Scientist: The target is a bacterial helix-turn-helix transcriptional regulator: MVHNSNFCPDFHKAVELIGRRWSGAILREMLAGASRFTEIRSAIPEISDRMLSERLKELEAAGIVTRRVYAETPVRVEYLLTTKGGALEKVVTAIGEWAEEWCGGSPAKKDPAAAAPPPSLRSG

The starting design is a 64-residue minibinder: SPSLIARYDDDAGAFLYAIYLSRRAGGDDEDEESEEMDARILSELGLTEEQFEELIEEYEEALQ

The two are predicted to dock like this:
Amino acid sequence: MVHNSNFCPDFHKAVELIGRRWSGAILREMLAGASRFTEIRSAIPEISDRMLSERLKELEAAGIVTRRVYAETPVRVEYLLTTKGGALEKVVTAIGEWAEEWCGGSPAKKDPAAAAPPPSLRSG
Amino acid sequence: SPSLIARYDDDAGAFLYAIYLSRRAGGDDEDEESEEMDARILSELGLTEEQFEELIEEYEEALQ
Repeated sequence: MVHNSNFCPDFHKAVELIGRRWSGAILREMLAGASRFTEIRSAIPEISDRMLSERLKELEAAGIVTRRVYAETPVRVEYLLTTKGGALEKVVTAIGEWAEEWCGGSPAKKDPAAAAPPPSLRSG
Repeated sequence: SPSLIARYDDDAGAFLYAIYLSRRAGGDDEDEESEEMDARILSELGLTEEQFEELIEEYEEALQ
């Protein structure tokens, strides 16, 4: 479907993937080096085992995460970022920087409208 | 003979049990791609569906 708009399906798809509940937090922990299921779960205390499993499967299906099975006794499993997944580091970093400035949950967050003189000029 | 639980370390076991929980919560909404993904995961971990069911039974007995 084509119409005169700036909608970008690839951008939308990327945001819908990494913007799923918990996906950003999981990616952030894996970029920091977490590779074990329980290690990731412990780093995100509100996530359930079920939800973590579902998100990891989704990220694997998208080619962002790969699962390494080590045929040891007992069998060991690690979750690793692929090249595609590692390329999200700058995206995750940018989100974190923006969140630190704007989502801190404190009165220190700047409100441009509150800091400006009475608004009289918008788009012009 | 060793139980199926002992075959997997704690991390792998937690993940396998979480697959079971997802299947229960998904009910009739599970799609074909999710089922294929689960089957691939179980196969890579050396489990048939029957062995997975046995593993879950052992796990739940151990929790009692």

Where do they meet?

Colleague: The binder's opening loop lies against target Val75. Its first helix covers target Arg36, Phe37 and Thr38 and reaches Asp49 and Glu54, while its second meets target Lys57, Arg67 and Val69. All structures and outcomes here are computed predictions, not measurements. Each candidate carries one binder swap and is compared with the parent, the best design so far, which only an improvement replaces.

Scientist: Does the Ser22 to Tyr candidate bind less well than the parent?

Colleague: Yes, it is predicted to. The first-helix serine touches and hydrogen-bonds to target Glu54. Tyrosine gives no reliable pose, perhaps because its ring is too bulky here.

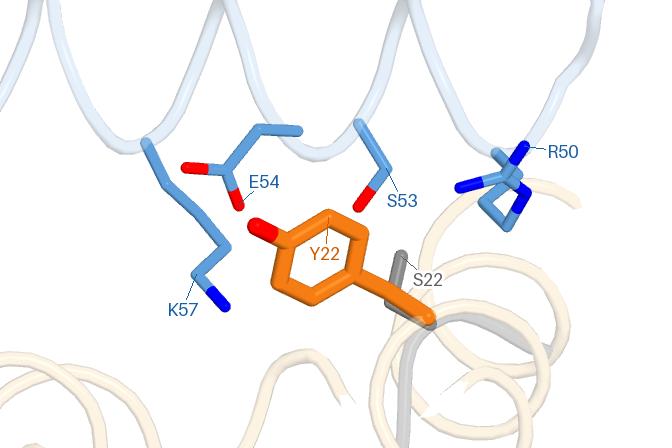
Ser22 to Tyr, with the old side chain gray, the new one orange, and target Arg50, Ser53, Glu54 and Lys57 blue. Here and below, any dashes link polar atoms that lie close in one sampled model; some don't hold up in repeat predictions, and the text doesn't count them.

Scientist: Does Met37 to Asp hurt or help binding?

Colleague: It hurts predicted binding. This second-helix methionine rests against target Lys57 and Glu60. Aspartate leaves the binder's placement uncertain, and may be too short to replace that packing.

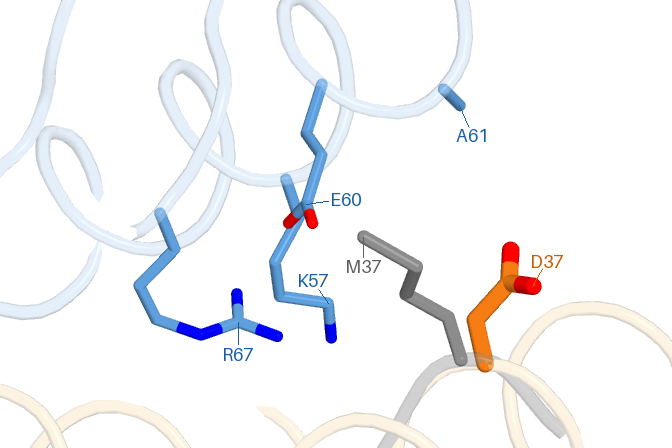
Met37 to Asp, with target Lys57, Glu60, Ala61 and Arg67.

Scientist: Does Asp11 to Asn tighten or loosen the complex?

Colleague: It loosens the modelled complex. Early in the first helix, aspartate forms a salt bridge with target Arg36 and hydrogen-bonds to the side chain and backbone of target Thr38. Asparagine bonds to the target backbone at Phe37, Thr38 and Val77, which apparently cannot replace the salt bridge and side-chain bond.

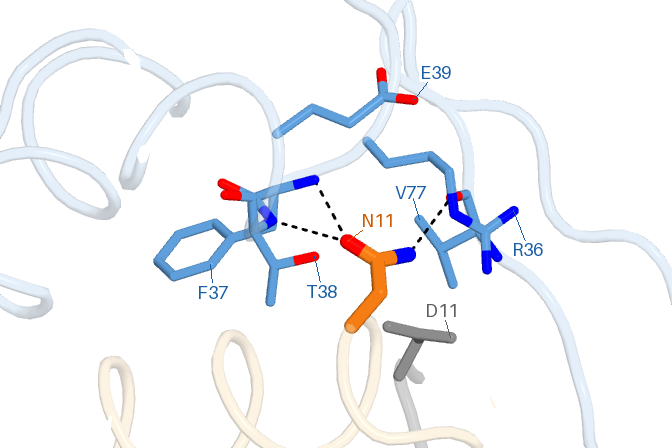
Asp11 to Asn, with target Arg36, Phe37, Thr38 and Val77.

Scientist: If we swap Asp11 to Val, does the binder hold on any differently?

Colleague: Yes, its predicted hold is far weaker, with no dependable pose. Valine's side chain offers neither charge nor hydrogen bonds to target Arg36 and Thr38.

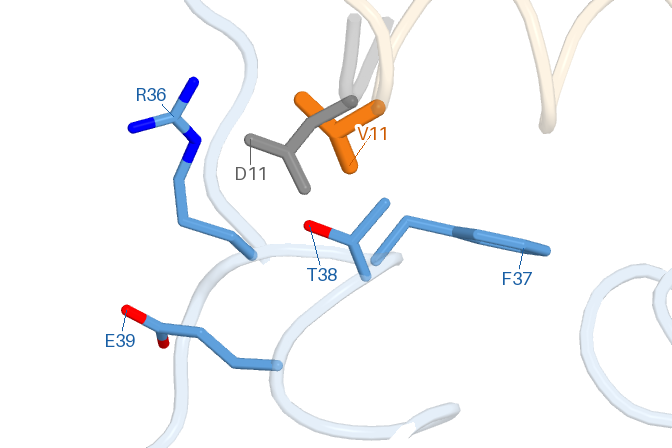
Asp11 to Val, with target Arg36, Phe37 and Thr38.

Scientist: Does the Ala18 to Asp candidate bind less well?

Colleague: Yes, far less well in the prediction. The first-helix alanine sits against target Asp49. No trustworthy pose emerges with aspartate, plausibly because the two acids repel.

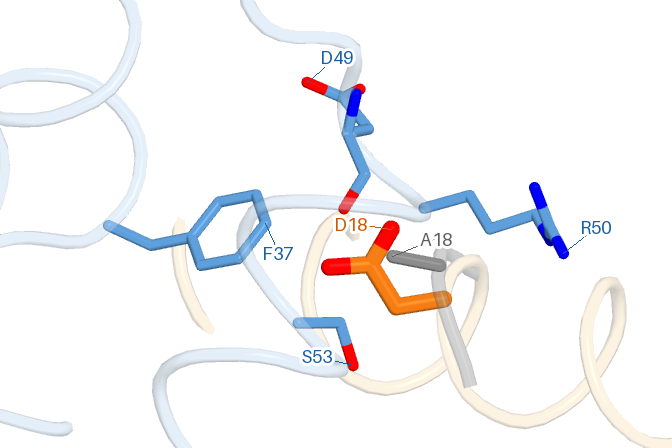
Ala18 to Asp, laid onto the parent's pose, with target Phe37, Asp49, Arg50 and Ser53.

Scientist: Does Leu21 to Gln hurt or help?

Colleague: Neither; predicted binding is about the same, so leucine stays. It only grazes target Arg50 from the first helix, and glutamine's fuller contact brings no evident benefit.

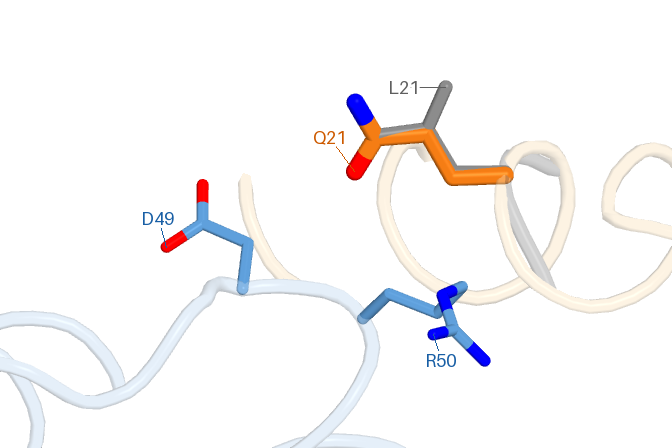
Leu21 to Gln, with target Asp49 and Arg50.

Scientist: Does Phe15 to Tyr tighten or loosen the complex?

Colleague: It tightens the modelled complex, making this candidate the parent. The first-helix phenylalanine touches target Phe37, Ser53 and Tyr79. Tyrosine trades target Ser53 for Arg67 and Val77 and hydrogen-bonds to Tyr79. Binder Asp11 also gains packing and a backbone hydrogen bond with target Phe37, while binder Ala12 leaves target Val77. Any of the new contacts might contribute.

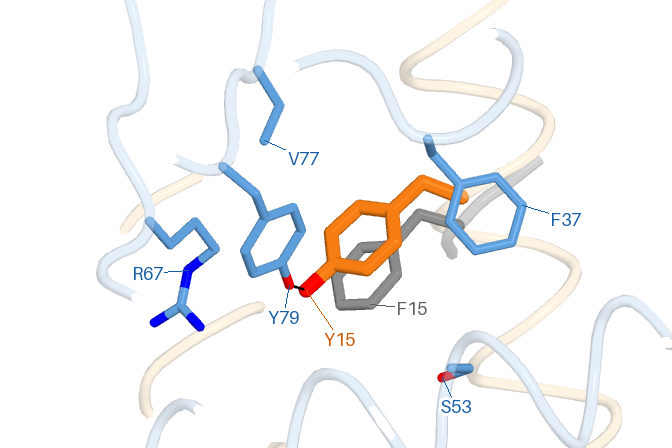
Phe15 to Tyr, with target Phe37, Ser53, Arg67, Val77 and Tyr79.

Scientist: If we swap Tyr15 to Met, does the hold change?

Colleague: Yes, the binder is predicted to hold on better, and Met15 carries forward. Methionine still touches target Phe37, Val77 and Tyr79, without the hydrogen bond or Arg67 contact, and binder Ala12 regains target Val77. That bond seems dispensable, and a flexible nonpolar chain may fit this hydrophobic patch better than either ring.

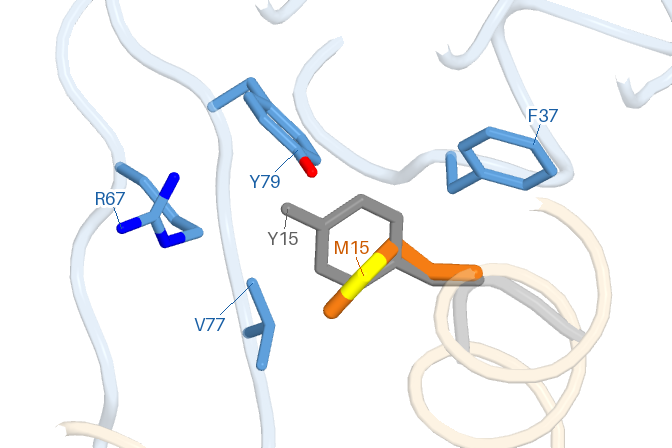
Tyr15 to Met, with target Phe37, Arg67, Val77 and Tyr79.

Scientist: Does the Ile41 to Ser candidate bind less well than this parent?

Colleague: Yes, predicted binding falls sharply. The second-helix isoleucine lies against target Lys57 and Arg67, whereas serine merely brushes Arg67 and Val69. Binder Met15 also loses target Tyr79, and binder Met37 loses target Ala61. Lysine and arginine have long hydrocarbon stems, which probably favor nonpolar bulk here.

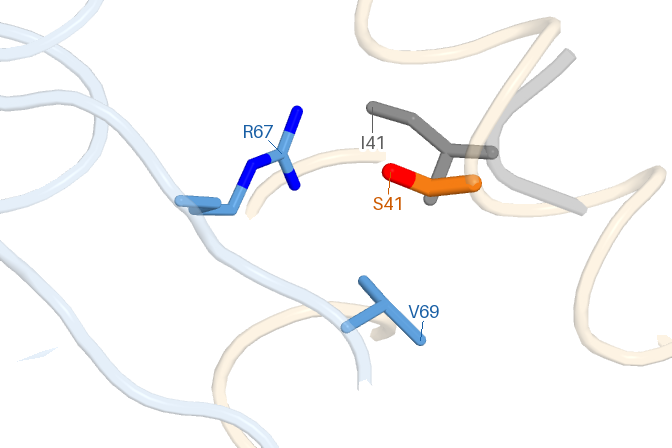
Ile41 to Ser, with the parent laid onto the new pose, beside target Arg67 and Val69.

Scientist: Does Ala12 to Val hurt or help?

Colleague: Neither, by the prediction, so alanine stays. It touches target Val77 from the first helix; valine also reaches target Arg76, to little effect.

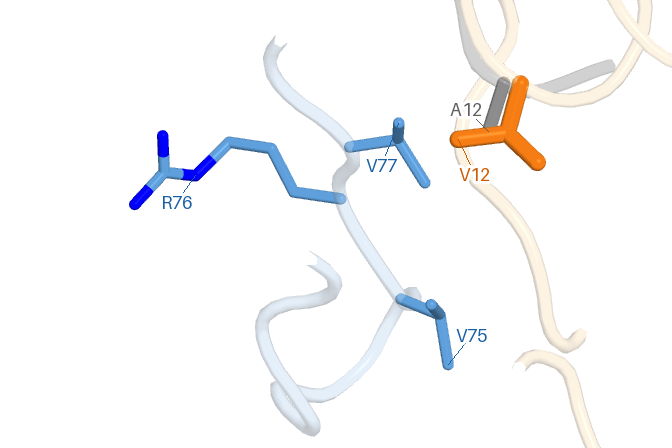
Ala12 to Val, with target Val75, Arg76 and Val77.

Scientist: Does Asp11 to Leu tighten or loosen the complex?

Colleague: It greatly loosens the modelled complex, leaving the pose uncertain. Leucine branches like aspartate, but cannot supply its polar bonds to target Arg36, Phe37 and Thr38, so shape alone seems insufficient.

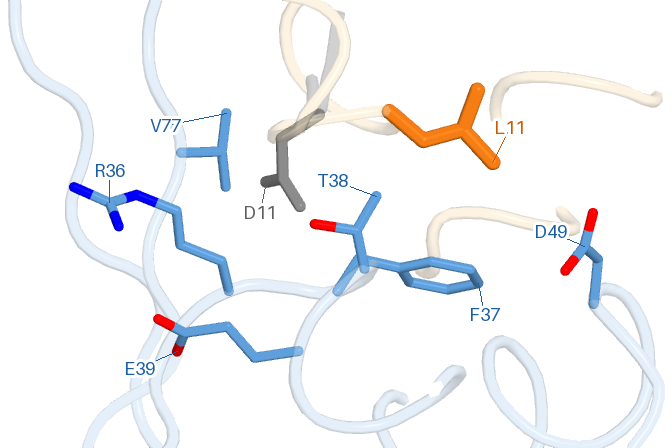
Asp11 to Leu, with target Arg36, Phe37 and Thr38.

Scientist: If we swap Asp11 to Glu, does the binder hold on differently?

Colleague: Yes, its predicted hold is much weaker. Glutamate keeps the salt bridge to target Arg36 and the side-chain bond to Thr38, but loses the Phe37 packing and the bonds to the target backbone. Its extra carbon probably puts the acid group out of register.

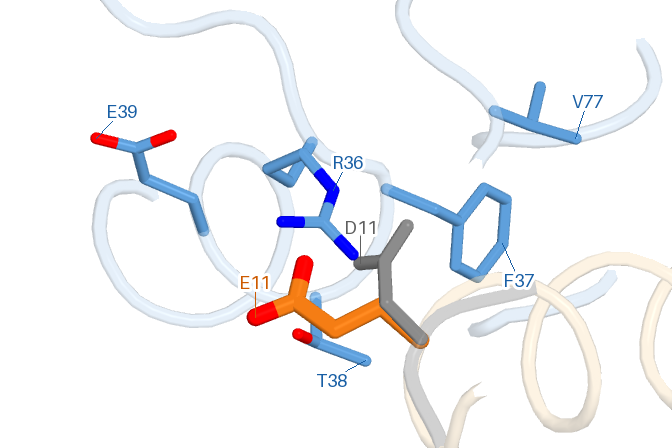
Asp11 to Glu, with target Arg36, Phe37 and Thr38.

Scientist: With Met15 in place, does the Met37 to Asp candidate bind less well?

Colleague: Yes, predicted binding drops again. Methionine here covers target Lys57, Glu60 and Ala61, while aspartate hardly reaches Lys57. Lost packing, and possibly repulsion from target Glu60, could outweigh any attraction to the lysine.

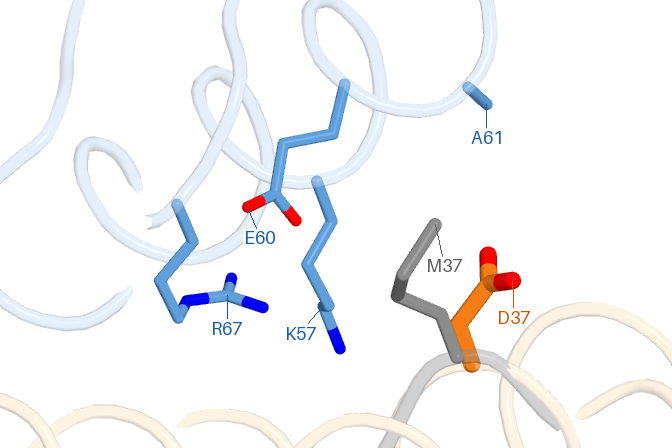
Met37 to Asp, with target Lys57, Glu60, Ala61 and Arg67.

Scientist: Does Met15 to Glu hurt or help?

Colleague: It badly hurts predicted binding. Glutamate gains a salt bridge to target Arg67 and a hydrogen bond to Tyr79, but gives up Phe37 and Val77. Binder Asp11 and Ala18 also stop packing against target Phe37, and binder Met37 loses target Ala61. Covering the hydrophobic patch appears to matter more than pairing charges.

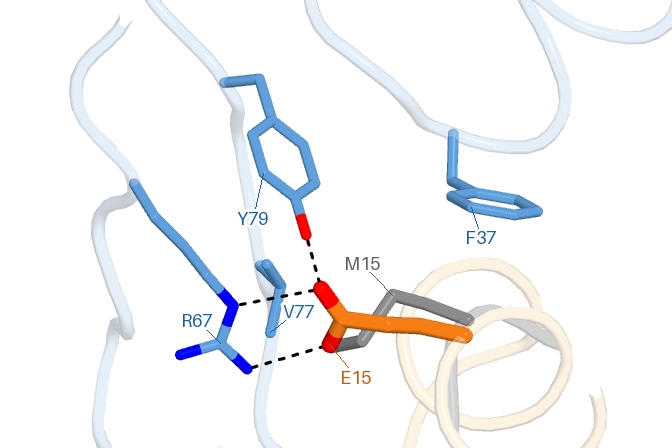
Met15 to Glu, with target Phe37, Arg67, Val77 and Tyr79.

Scientist: Does Tyr8 to Leu tighten or loosen the complex?

Colleague: It loosens the modelled complex. Both residues touch target Val75 from the loop, so the local contacts don't explain it. Farther away, binder Ile41 loses target Lys57.

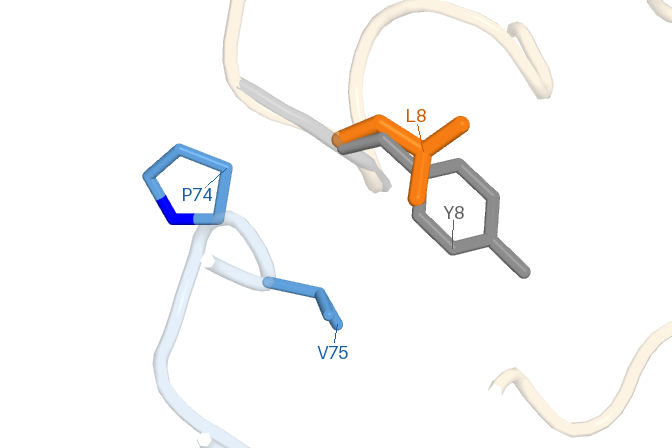
Tyr8 to Leu, with target Pro74 and Val75.

Scientist: If we swap Leu45 to Trp, does the hold change?

Colleague: Yes, the expected hold is far poorer. The second-helix leucine nestles against target Val69. Tryptophan yields no reliable placement, suggesting too little room for its rings.

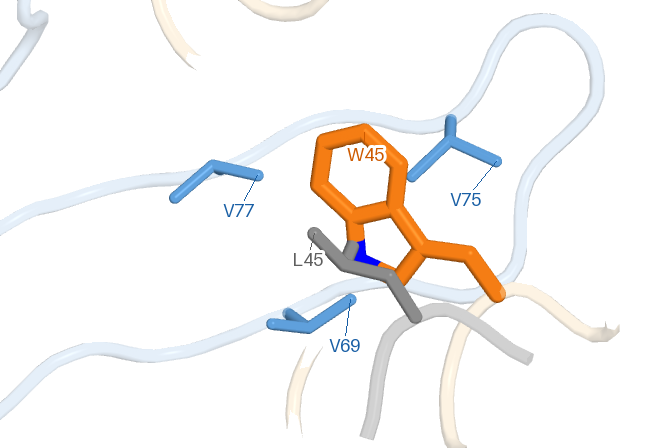
Leu45 to Trp, with target Val69, Val75 and Val77.

Scientist: Does the Ala12 to Ile candidate bind less well?

Colleague: Yes, according to the prediction. Isoleucine extends alanine's contact with target Val77 to Val75 and Arg76, but binder Asp9 loses target Pro74 and binder Met15 loses target Val77. There may be room for valine, while isoleucine displaces its neighbors.

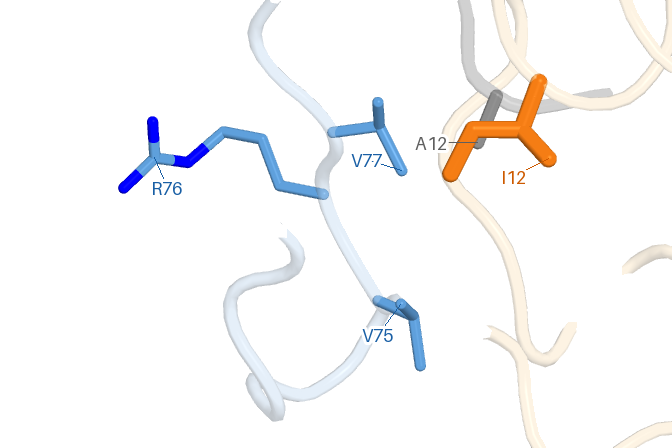
Ala12 to Ile, with target Val75, Arg76 and Val77.

Scientist: Does Gly13 to Leu hurt or help?

Colleague: It helps predicted binding, and Leu13 is kept. Neither residue consistently touches the target, and binder Ala12 loses target Val77, so contacts don't explain the gain. Leucine favors helices more than glycine does and might steady the first helix.

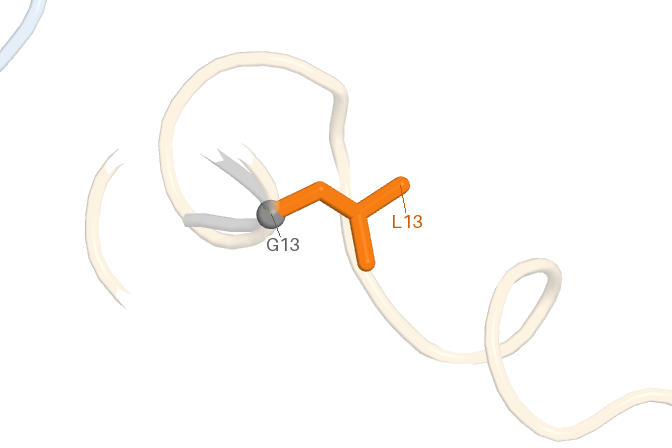
Gly13 to Leu, with no target residue close enough to draw.

Scientist: Which design is best overall?

Colleague: The one combining Gly13 to Leu and Phe15 to Met, predicted to bind far better than the start, with a confidently modelled interface: SPSLIARYDDDALAMLYAIYLSRRAGGDDEDEESEEMDARILSELGLTEEQFEELIEEYEEALQ

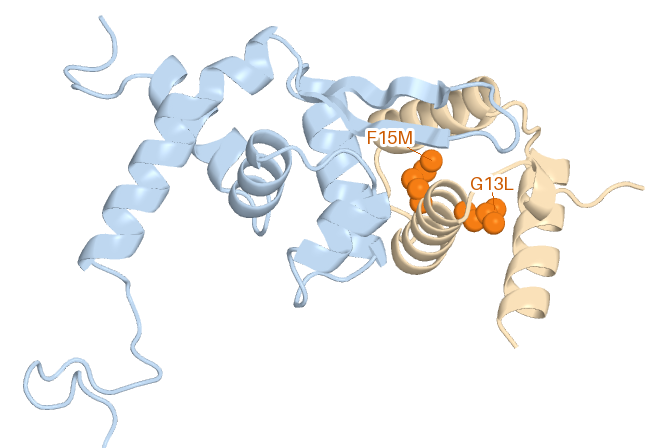
The final complex, with the target pale blue, the binder pale orange, and side chains that differ from the start as orange spheres.

Scientist: What does this target want from a binder?

Colleague: The predictions favor aspartate at binder position 11, apparently for both its charge and its reach toward target Arg36, Phe37 and Thr38. They prefer methionine at 15 against target Phe37, Val77 and Tyr79, and leucine over glycine at 13, outside the contact surface. On the binder's second helix, they favor nonpolar Met37, Ile41 and Leu45, and in its loop, Tyr8 over leucine.

The modelled interface also includes backbone hydrogen bonds from binder Arg7 and Asp9 to target Val75, and salt bridges from binder Asp9, Asp38 and Glu44 to target Arg36, Lys57 and Arg67 respectively, though no swap tests these.

In the binder, the predictions argue against replacing Asp11, putting acids at 15, 18 or 37, or shrinking Ile41 to serine. They also disfavor the added bulk of isoleucine at 12, tyrosine at 22 and tryptophan at 45.